Designing a minibinder against LptC

The target is the LPS export ABC transporter periplasmic protein LptC from a Gemmatimonadales bacterium.

Target sequence: MIRSDWNVRRWVLLATLCALPLAVGCEEEAPLATVPPEYLEFEADGIAFGMVHRFTQDGVIQAKVIADTTIQWNDSTSVALRVLEMDVYNEDGSERAHVVADRGWLDTRTNRMAAYGNVVLTVPGQGRRLESQELHYDPRAEEMWSDSSFVMYQQGEPPFRGAAFTTDLEFRDFRARGTGR

Starting binder: QESESEFPLFLFAPIKKGDDYTIIVYVFYKGKLKGILKATAKTIEEVVKKLKKQIEIFRNLFEFEDEEE

Predicted complex (target, then binder):
């Protein structure tokens, strides 16, 4: 064994030790937050993906809502929906109507819903399709409505346009405003 | 316990900002991320209590369809 070799090795070890504290203090040895920063700054309390919300009355399903993304706040009964679908059911459980939209709100206490953006309402049993930028649904009032312009397509008829509408949930009492028909 | 079998949870380490603690939780269903929950309070015990309530709300208000397709 050569003493110069031992001194060089100890010098390398000492230099390495000095460099290690500096590297550790400046580099990734210190733990970063385990939570992505966007979730620390997120204003909501919860997010759900692929949420399904069903409400029933007296054991009978009334409606089903599906959303790609749902945003929830603990101090609110309303949730924000993104890329949503809603099915409305007949009393026998068969599908009456189908709604799609880009965005919306669902009040989970009342089951009221508002839909916005490229709204399409379909009523297959009547051969009816309605397009608007806005749709509201109130199951207790048994109504749907829009305060925005719409186009309705009904099998065997020309397109029907209006500035607003209200309807019952069976689509028997349809009332439109601002029509050119 | 039964909730863990249906909705496995991943809890992140608590984060302290001033006098407040925050815990974020991932909620899984059948191997997929289905929810993100956040609770903030003055103590870890209060944060956990809030999270338990939020998990119950999540289960009772939201469903996720089984993989039938």
């Amino acid at each position: 064994m050569i003493r110069s070799d031992w001194n060089v090795r100890r010098w390398v070890l000492l230099a390495t030790l000095c460099a290690l504290p500096l590297a550790v203090g400046c580099e990734e040895e210190a733990p970063l937050a385990t939570v992505p920063p966007e979730y620390l700054e997120f204003e909501a309390d919860g997010i759900a993906f692929g949420m399904v919300h069903r409400f029933t009355q007296d054991g009978v399903i009334q409606a089903k809502v599906i959303a790609d993304t749902t945003i929830q706040w603990n101090d609110s009964t309303s949730v924000a929906l993104r890329v949503l679908e809603m099915d409305v059911y007949n009393e026998d459980g068969s599908e009456r109507a189908h709604v799609v939209a880009d965005r919306g709100w669902l009040d989970t206490r009342t089951n009221r819903m508002a839909a916005y953006g490229n709204v399409v309402l379909t009523v297959p049993g009547q051969g009816r399709r309605l397009e608007s930028q806005e749709l509201h649904y109130d199951p207790r009032a048994e109504e749907m409505w829009s305060d925005s312009s719409f186009v309705m397509y009904q099998q065997g008829e020309p397109p029907f346009r209006g500035a607003a509408f209200t309807t019952d949930l069976e689509f028997r009492d349809f009332r439109a405003r601002g029509t050119g028909r | 316990q039964e909730s863990e079998s249906e909705f496995p949870l991943f809890l992140f380490a608590p984060i302290k900002k001033g006098d407040d603690y925050t815990i974020i939780v991932y909620v899984f269903y059948k191997g997929k991320l289905k929810g993100i929950l956040k609770a903030t309070a003055k103590t870890i015990e209060e944060v956990v209590k809030k999270l338990k309530k939020q998990i119950e709300i999540f289960r009772n208000l939201f469903e996720f369809e089984d993989e039938e397709e």

All structures, and all judgments of whether a mutation helps, harms or leaves binding alone, are computed rather than measured.

1. Mutations L61V, in the binder's helix, and F64A, in the following loop, give a poorer predicted binder than the starting design. Originally, L61 packs against target T108 and its backbone hydrogen-bonds to target H53, while F64 lies against target G50 and M51. The variant cannot be placed reliably, so its contacts are unknown. Lost hydrophobic bulk may be the cause, but neither mutation can be singled out.

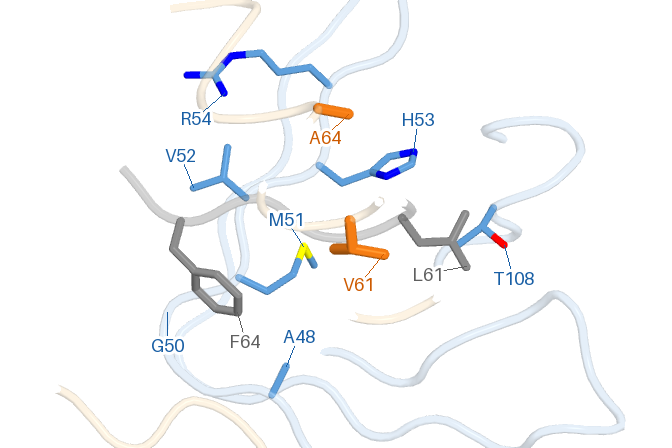
L61V and F64A, laid onto the earlier pose near target G50, M51, H53 and T108, with old side chains gray, new ones orange and target residues blue. Dashes in these pictures mark polar contacts in a single prediction; the text goes by what most predictions agree on, which may be fewer bonds.

2. Q54R, in the helix, leaves predicted binding about the same. The glutamine hydrogen-bonds to the backbone of target D45 and rests against target N74; the arginine instead forms salt bridges with target D45 and D75. The pose shifts, and binder F12 loses contact with target T34 and V35, so gains and losses may cancel. The starting design stays.

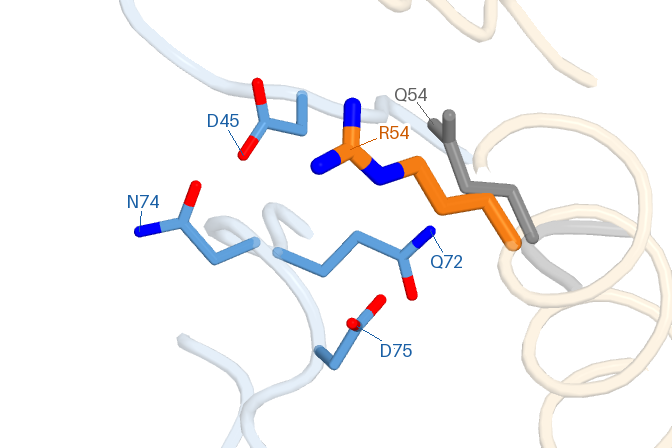
Q54R near target D45, Q72, N74 and D75, with the old binder laid onto the new pose.

3. With I44L and I57F, both in the helix, the design is a better predicted binder and becomes the best design so far. Neither isoleucine has a steady target contact, nor does L44, but F57 reaches target Q72, V79 and T108. The larger ring plausibly covers surface that isoleucine cannot, although the mutations are not tested separately. In the shifted pose, binder Q54 also gains a hydrogen bond to target Q72.

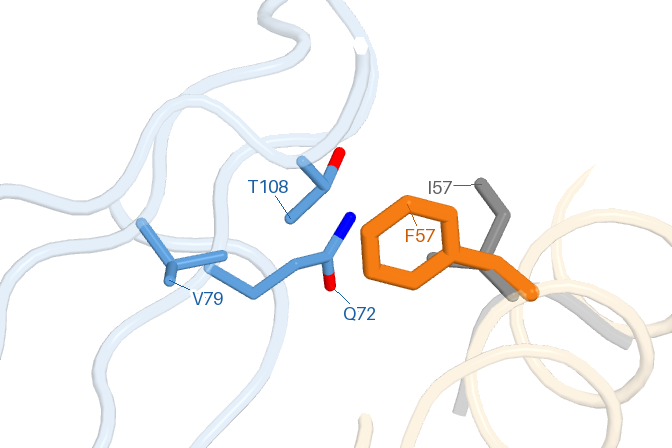
I57F near target Q72, V79 and T108, with the old binder laid onto the new pose.

4. L33M, in strand 4, makes no clear difference to predicted binding and is not kept. Leucine only grazes target F49, whereas the flexible methionine settles against target Y39 and F49. The extra packing brings no evident benefit.

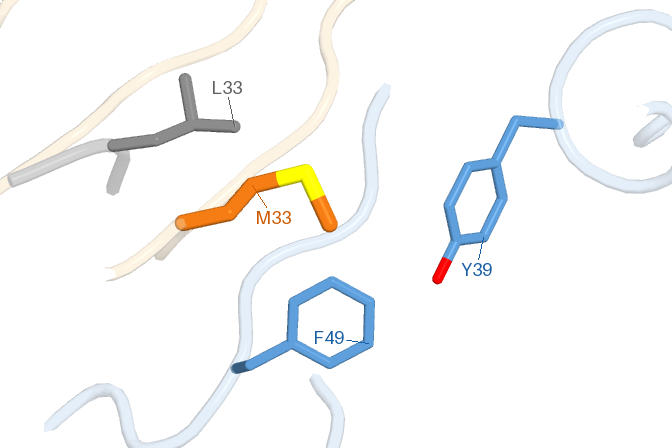
L33M beside target Y39 and F49.

5. Combining K38V in strand 4 with Q54S in the helix yields a poorer predicted binder. V38 keeps the main-chain pairing with target D45 but loses the lysine's hydrogen bond to the backbone of target F42. S54 hydrogen-bonds to target N74, giving up the glutamine's bonds to target D45 and Q72. Both replacements may be too short to reach the former partners, and either could account for the decline.

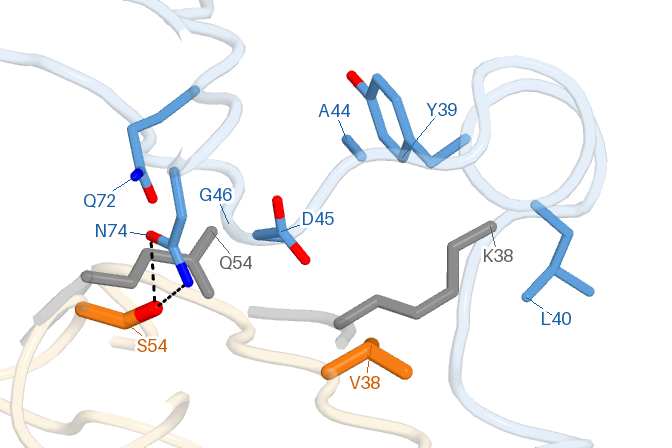
K38V and Q54S among target Y39, L40, D45, Q72 and N74.

6. Q54Y alone also makes a poorer predicted binder than the best design so far. Tyrosine still lies against target D45 and N74 and hydrogen-bonds to the latter, but the bonds to the target's D45 backbone and Q72 disappear. This suggests that well-placed polar groups matter more here than bulk.

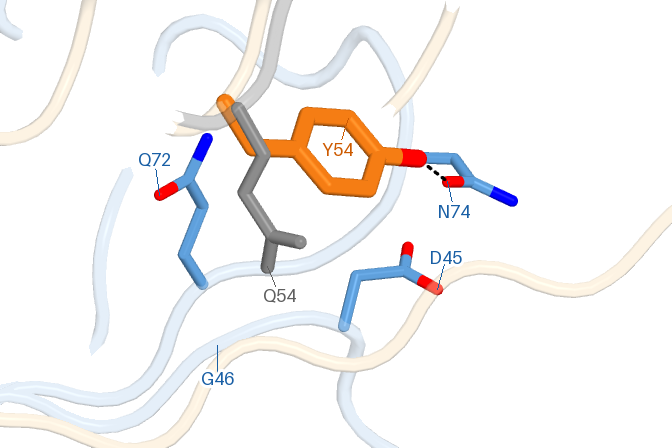
Q54Y with target D45, G46, Q72 and N74.

7. The design carrying L61N in the helix is a far better predicted binder, and the mutation is carried forward. Asparagine retains the backbone hydrogen bond to target H53 and the contact with target T108, while leucine's packing against H53 is lost. As the pose adjusts, binder Q54, F57 and F62 gain packing against target Q72, T77 and T108, respectively, though some contacts elsewhere lapse. A smaller, polar residue may let the helix seat better, but its own contacts do not explain so large a gain.

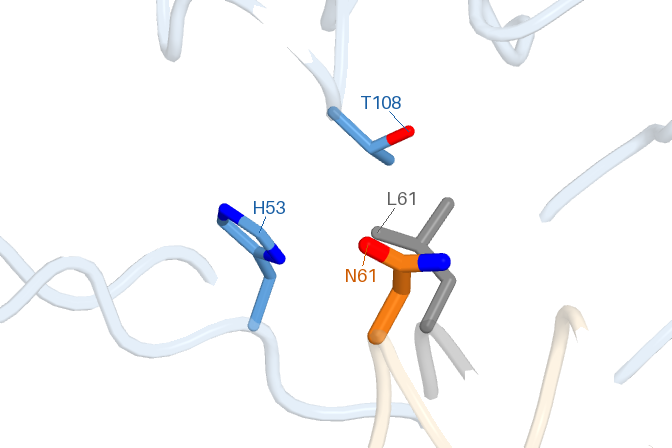
L61N beside target H53 and T108.

8. The loop mutations E2K and E63V produce a comparable predicted binder, and neither is kept. E2 brushes target R10, while K2 has no steady partner. V63 preserves the main-chain hydrogen bond with target V52 and exchanges the salt bridge to target R54 for packing against V52, possibly an even trade.

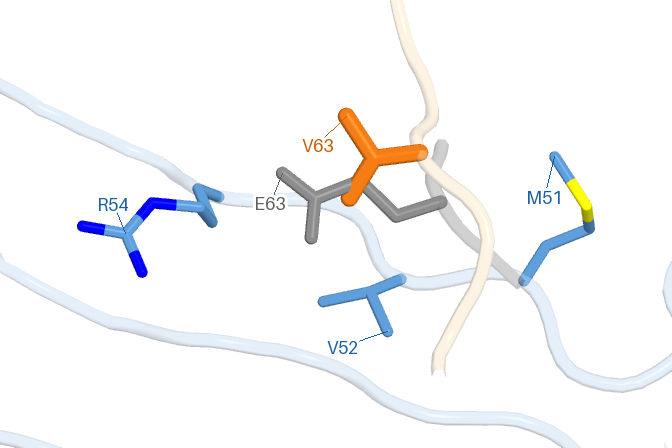
E63V with target M51, V52 and R54.

9. Predicted binding holds level with I36V in strand 4 and V48I in the helix, so design 7 remains the best design so far. Binder residue 36 keeps its main-chain bond to target I47, while its side chain moves from target Y39 and F42 onto I47. Either branched hydrophobic residue seems to suit this strand position. Binder residue 48 has no steady target contact in either form.

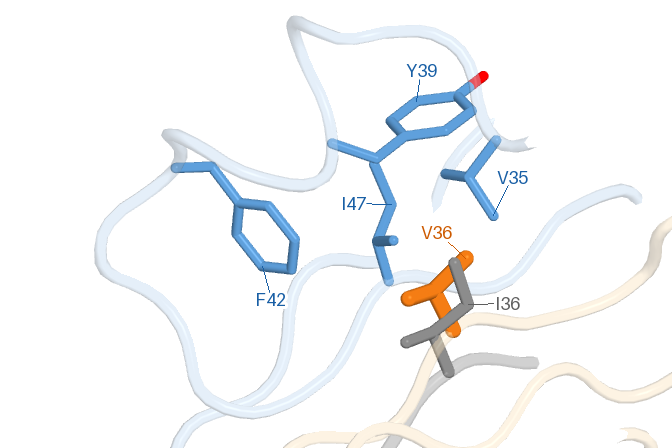
I36V among target V35, Y39, F42 and I47.

10. Y26F, in strand 3, gives neither a better nor a poorer predicted binder and is set aside. Both rings rest against target V35, suggesting that the hydroxyl contributes little in this pose.

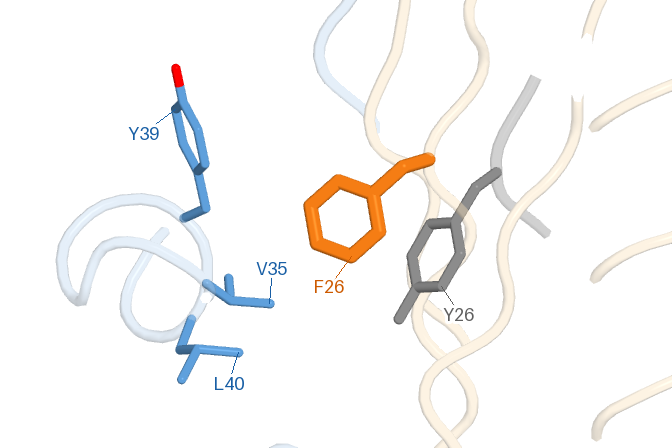
Y26F near target V35, Y39 and L40.

11. F62Y, just after the helix, results in a poorer predicted binder. Phenylalanine nestles among target M51, H53, T70, V79, L106 and T108, whereas tyrosine contacts only target A48 and M51. Binder Q54 also loses its hold on target Q72. Burying a hydroxyl without a partner is costly, which may keep the ring out of this largely nonpolar pocket.

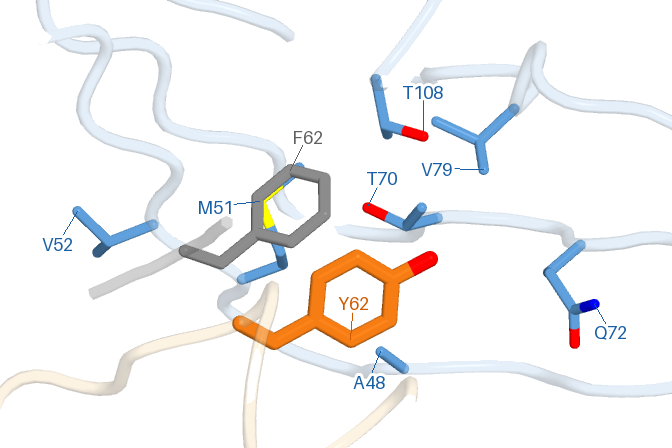
F62Y with target A48, M51, T70, V79 and T108.

12. Together, the loop mutations F12S and F62M make a far poorer predicted binder. F12 has no steady target contact in the best design so far, and S12 merely skims target L32. Like tyrosine, M62 touches only target A48 and M51, so the pocket may need phenylalanine's shape as well as its hydrophobicity. The share of the loss due to F12S is unknown.

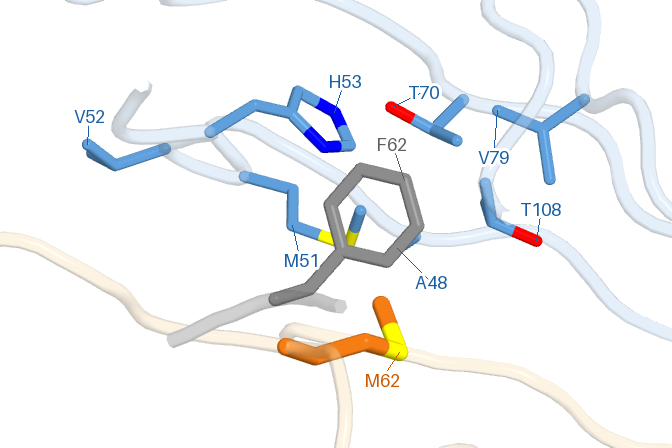
F62M with target A48, M51, H53, T70, V79 and T108.

13. Y26F returns alongside E65K in the C-terminal loop, and the pair gives a better predicted binder, now the best design so far. The ring at binder position 26 moves from target V35 to Y39. K65 keeps the glutamate's main-chain bond to target G50 and its packing against G50 and V52, and also reaches target I66. Binder F12 now lies along target A33, T34 and V35. Since Y26F alone is neutral in design 10, the gain probably comes from the longer lysine or from the combination.

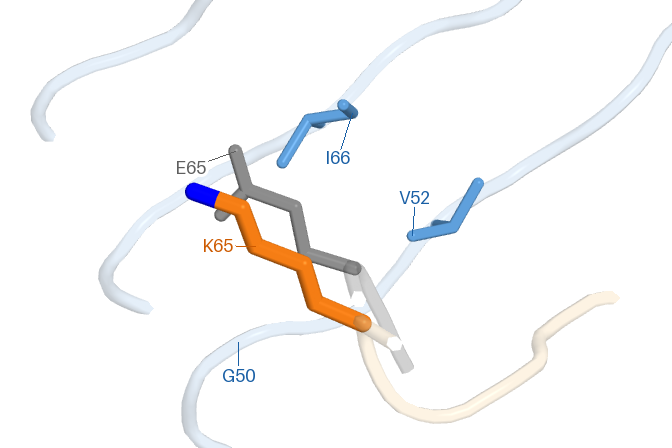
E65K beside target G50, V52 and I66.

14. A far poorer predicted binder results from K34P in strand 4 with Q54T in the helix. P34 retains a main-chain hydrogen bond with target F49 but loses the lysine's packing against it. T54 hydrogen-bonds only to target N74, dropping target D45 and Q72, and binder F12 leaves target A33 through V35. Proline may distort the strand and threonine may lack reach; this design cannot separate the two effects.

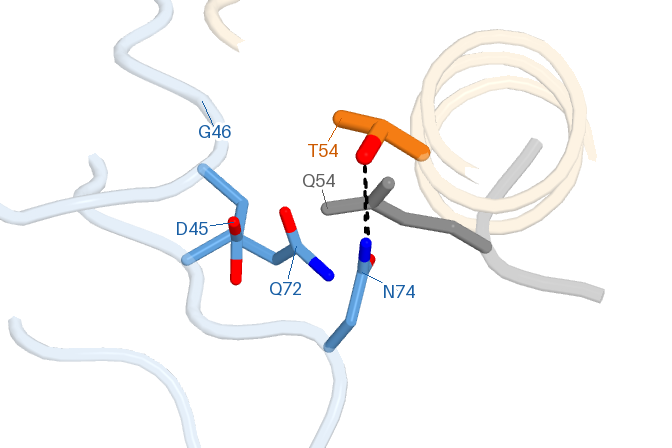
Q54T with target D45, G46, Q72 and N74.

15. V48Y, in the helix, leaves predicted binding essentially unchanged and is not adopted. Neither side chain makes a steady target contact, consistent with the tolerance for isoleucine here in design 9.

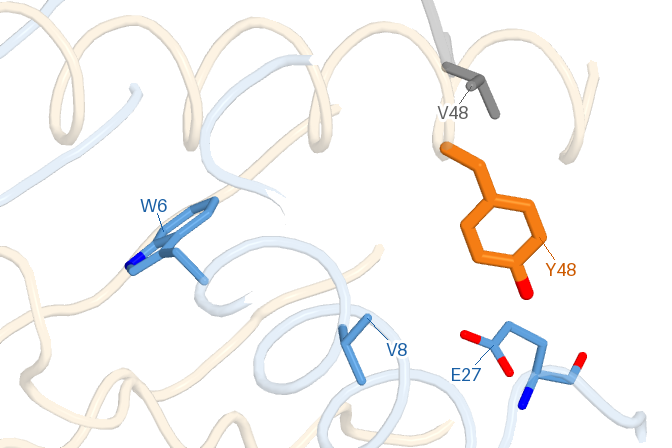
V48Y with target W6, V8 and E27.

16. Pairing A39R in strand 4 with Q54T makes the design a poorer predicted binder. Where alanine has no steady contact, R39 forms salt bridges with target D45 and D75. However, T54 loses the glutamine's hydrogen bonds and only grazes target D45, Q72 and D75, and binder F12 again leaves target A33 through V35. The new charge pairs apparently cannot make up for these losses.

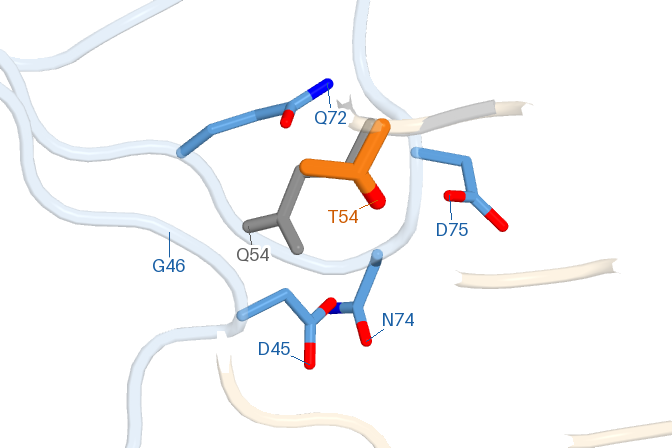
Q54T near target D45, Q72, N74 and D75.

17. K34P with A39R gives a far poorer predicted binder. R39 gains a salt bridge to target D45 and a hydrogen bond to target N74. P34 again keeps a main-chain bond but loses packing with target F49, and binder F12 comes away from target A33 through V35. Both proline designs fall further than design 16, which points to K34P, although it is never tested alone. Proline's rigid backbone and missing amide hydrogen generally suit paired strands poorly.

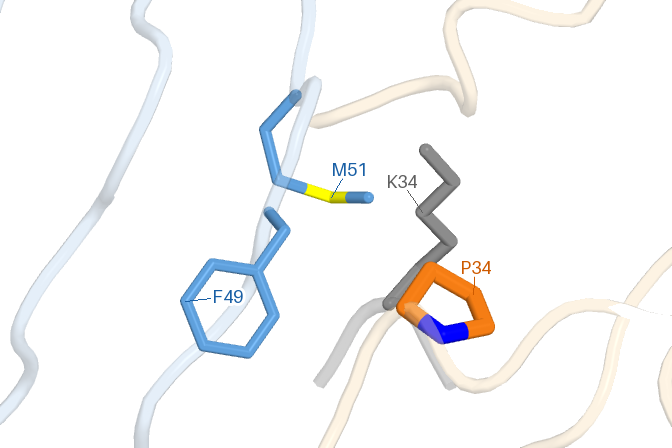
K34P beside target F49 and M51.

The best overall is design 13, which carries Y26F, I44L, I57F, L61N and E65K. It is a far better predicted binder than the starting design, and its interface is modelled with confidence.

Final binder: QESESEFPLFLFAPIKKGDDYTIIVFVFYKGKLKGILKATAKTLEEVVKKLKKQIEFFRNNFEFKDEEE

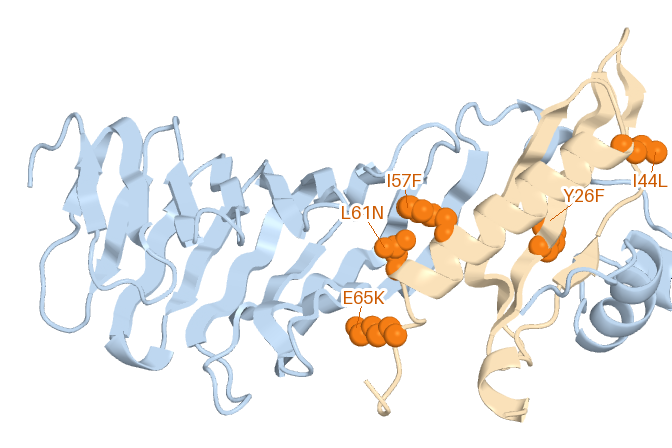
The final complex, with the target pale blue, the binder pale orange and the side chains that differ from the start as orange spheres.

For this target, the predictions favor a binder that pairs with the backbone of the target strand from D45 to V52, through binder positions 34, 36, 38, 63 and 65. Lysine suits 34, 38 and 65, where its long chain packs against target F49, F42 and I66, respectively, and a branched hydrophobic residue suits 36. Binder F12, I24 and F26 add nonpolar cover between target A33 and L40.

In and just after the binder's helix, the predictions favor phenylalanine at 62 for the pocket around target M51, V79 and L106, phenylalanine at 57 (tested only with L44), and asparagine over leucine at 61. Position 54 appears to need a long polar side chain that bonds to target D45, as glutamine and arginine do. Position 48 tolerates change, and added salt bridges do not by themselves ensure better predicted binding. The changes to avoid are tyrosine at 54 or 62 and, judging only from paired mutations, proline at 34, short side chains at 54, methionine at 62, and trimming at 12, 38 or 64.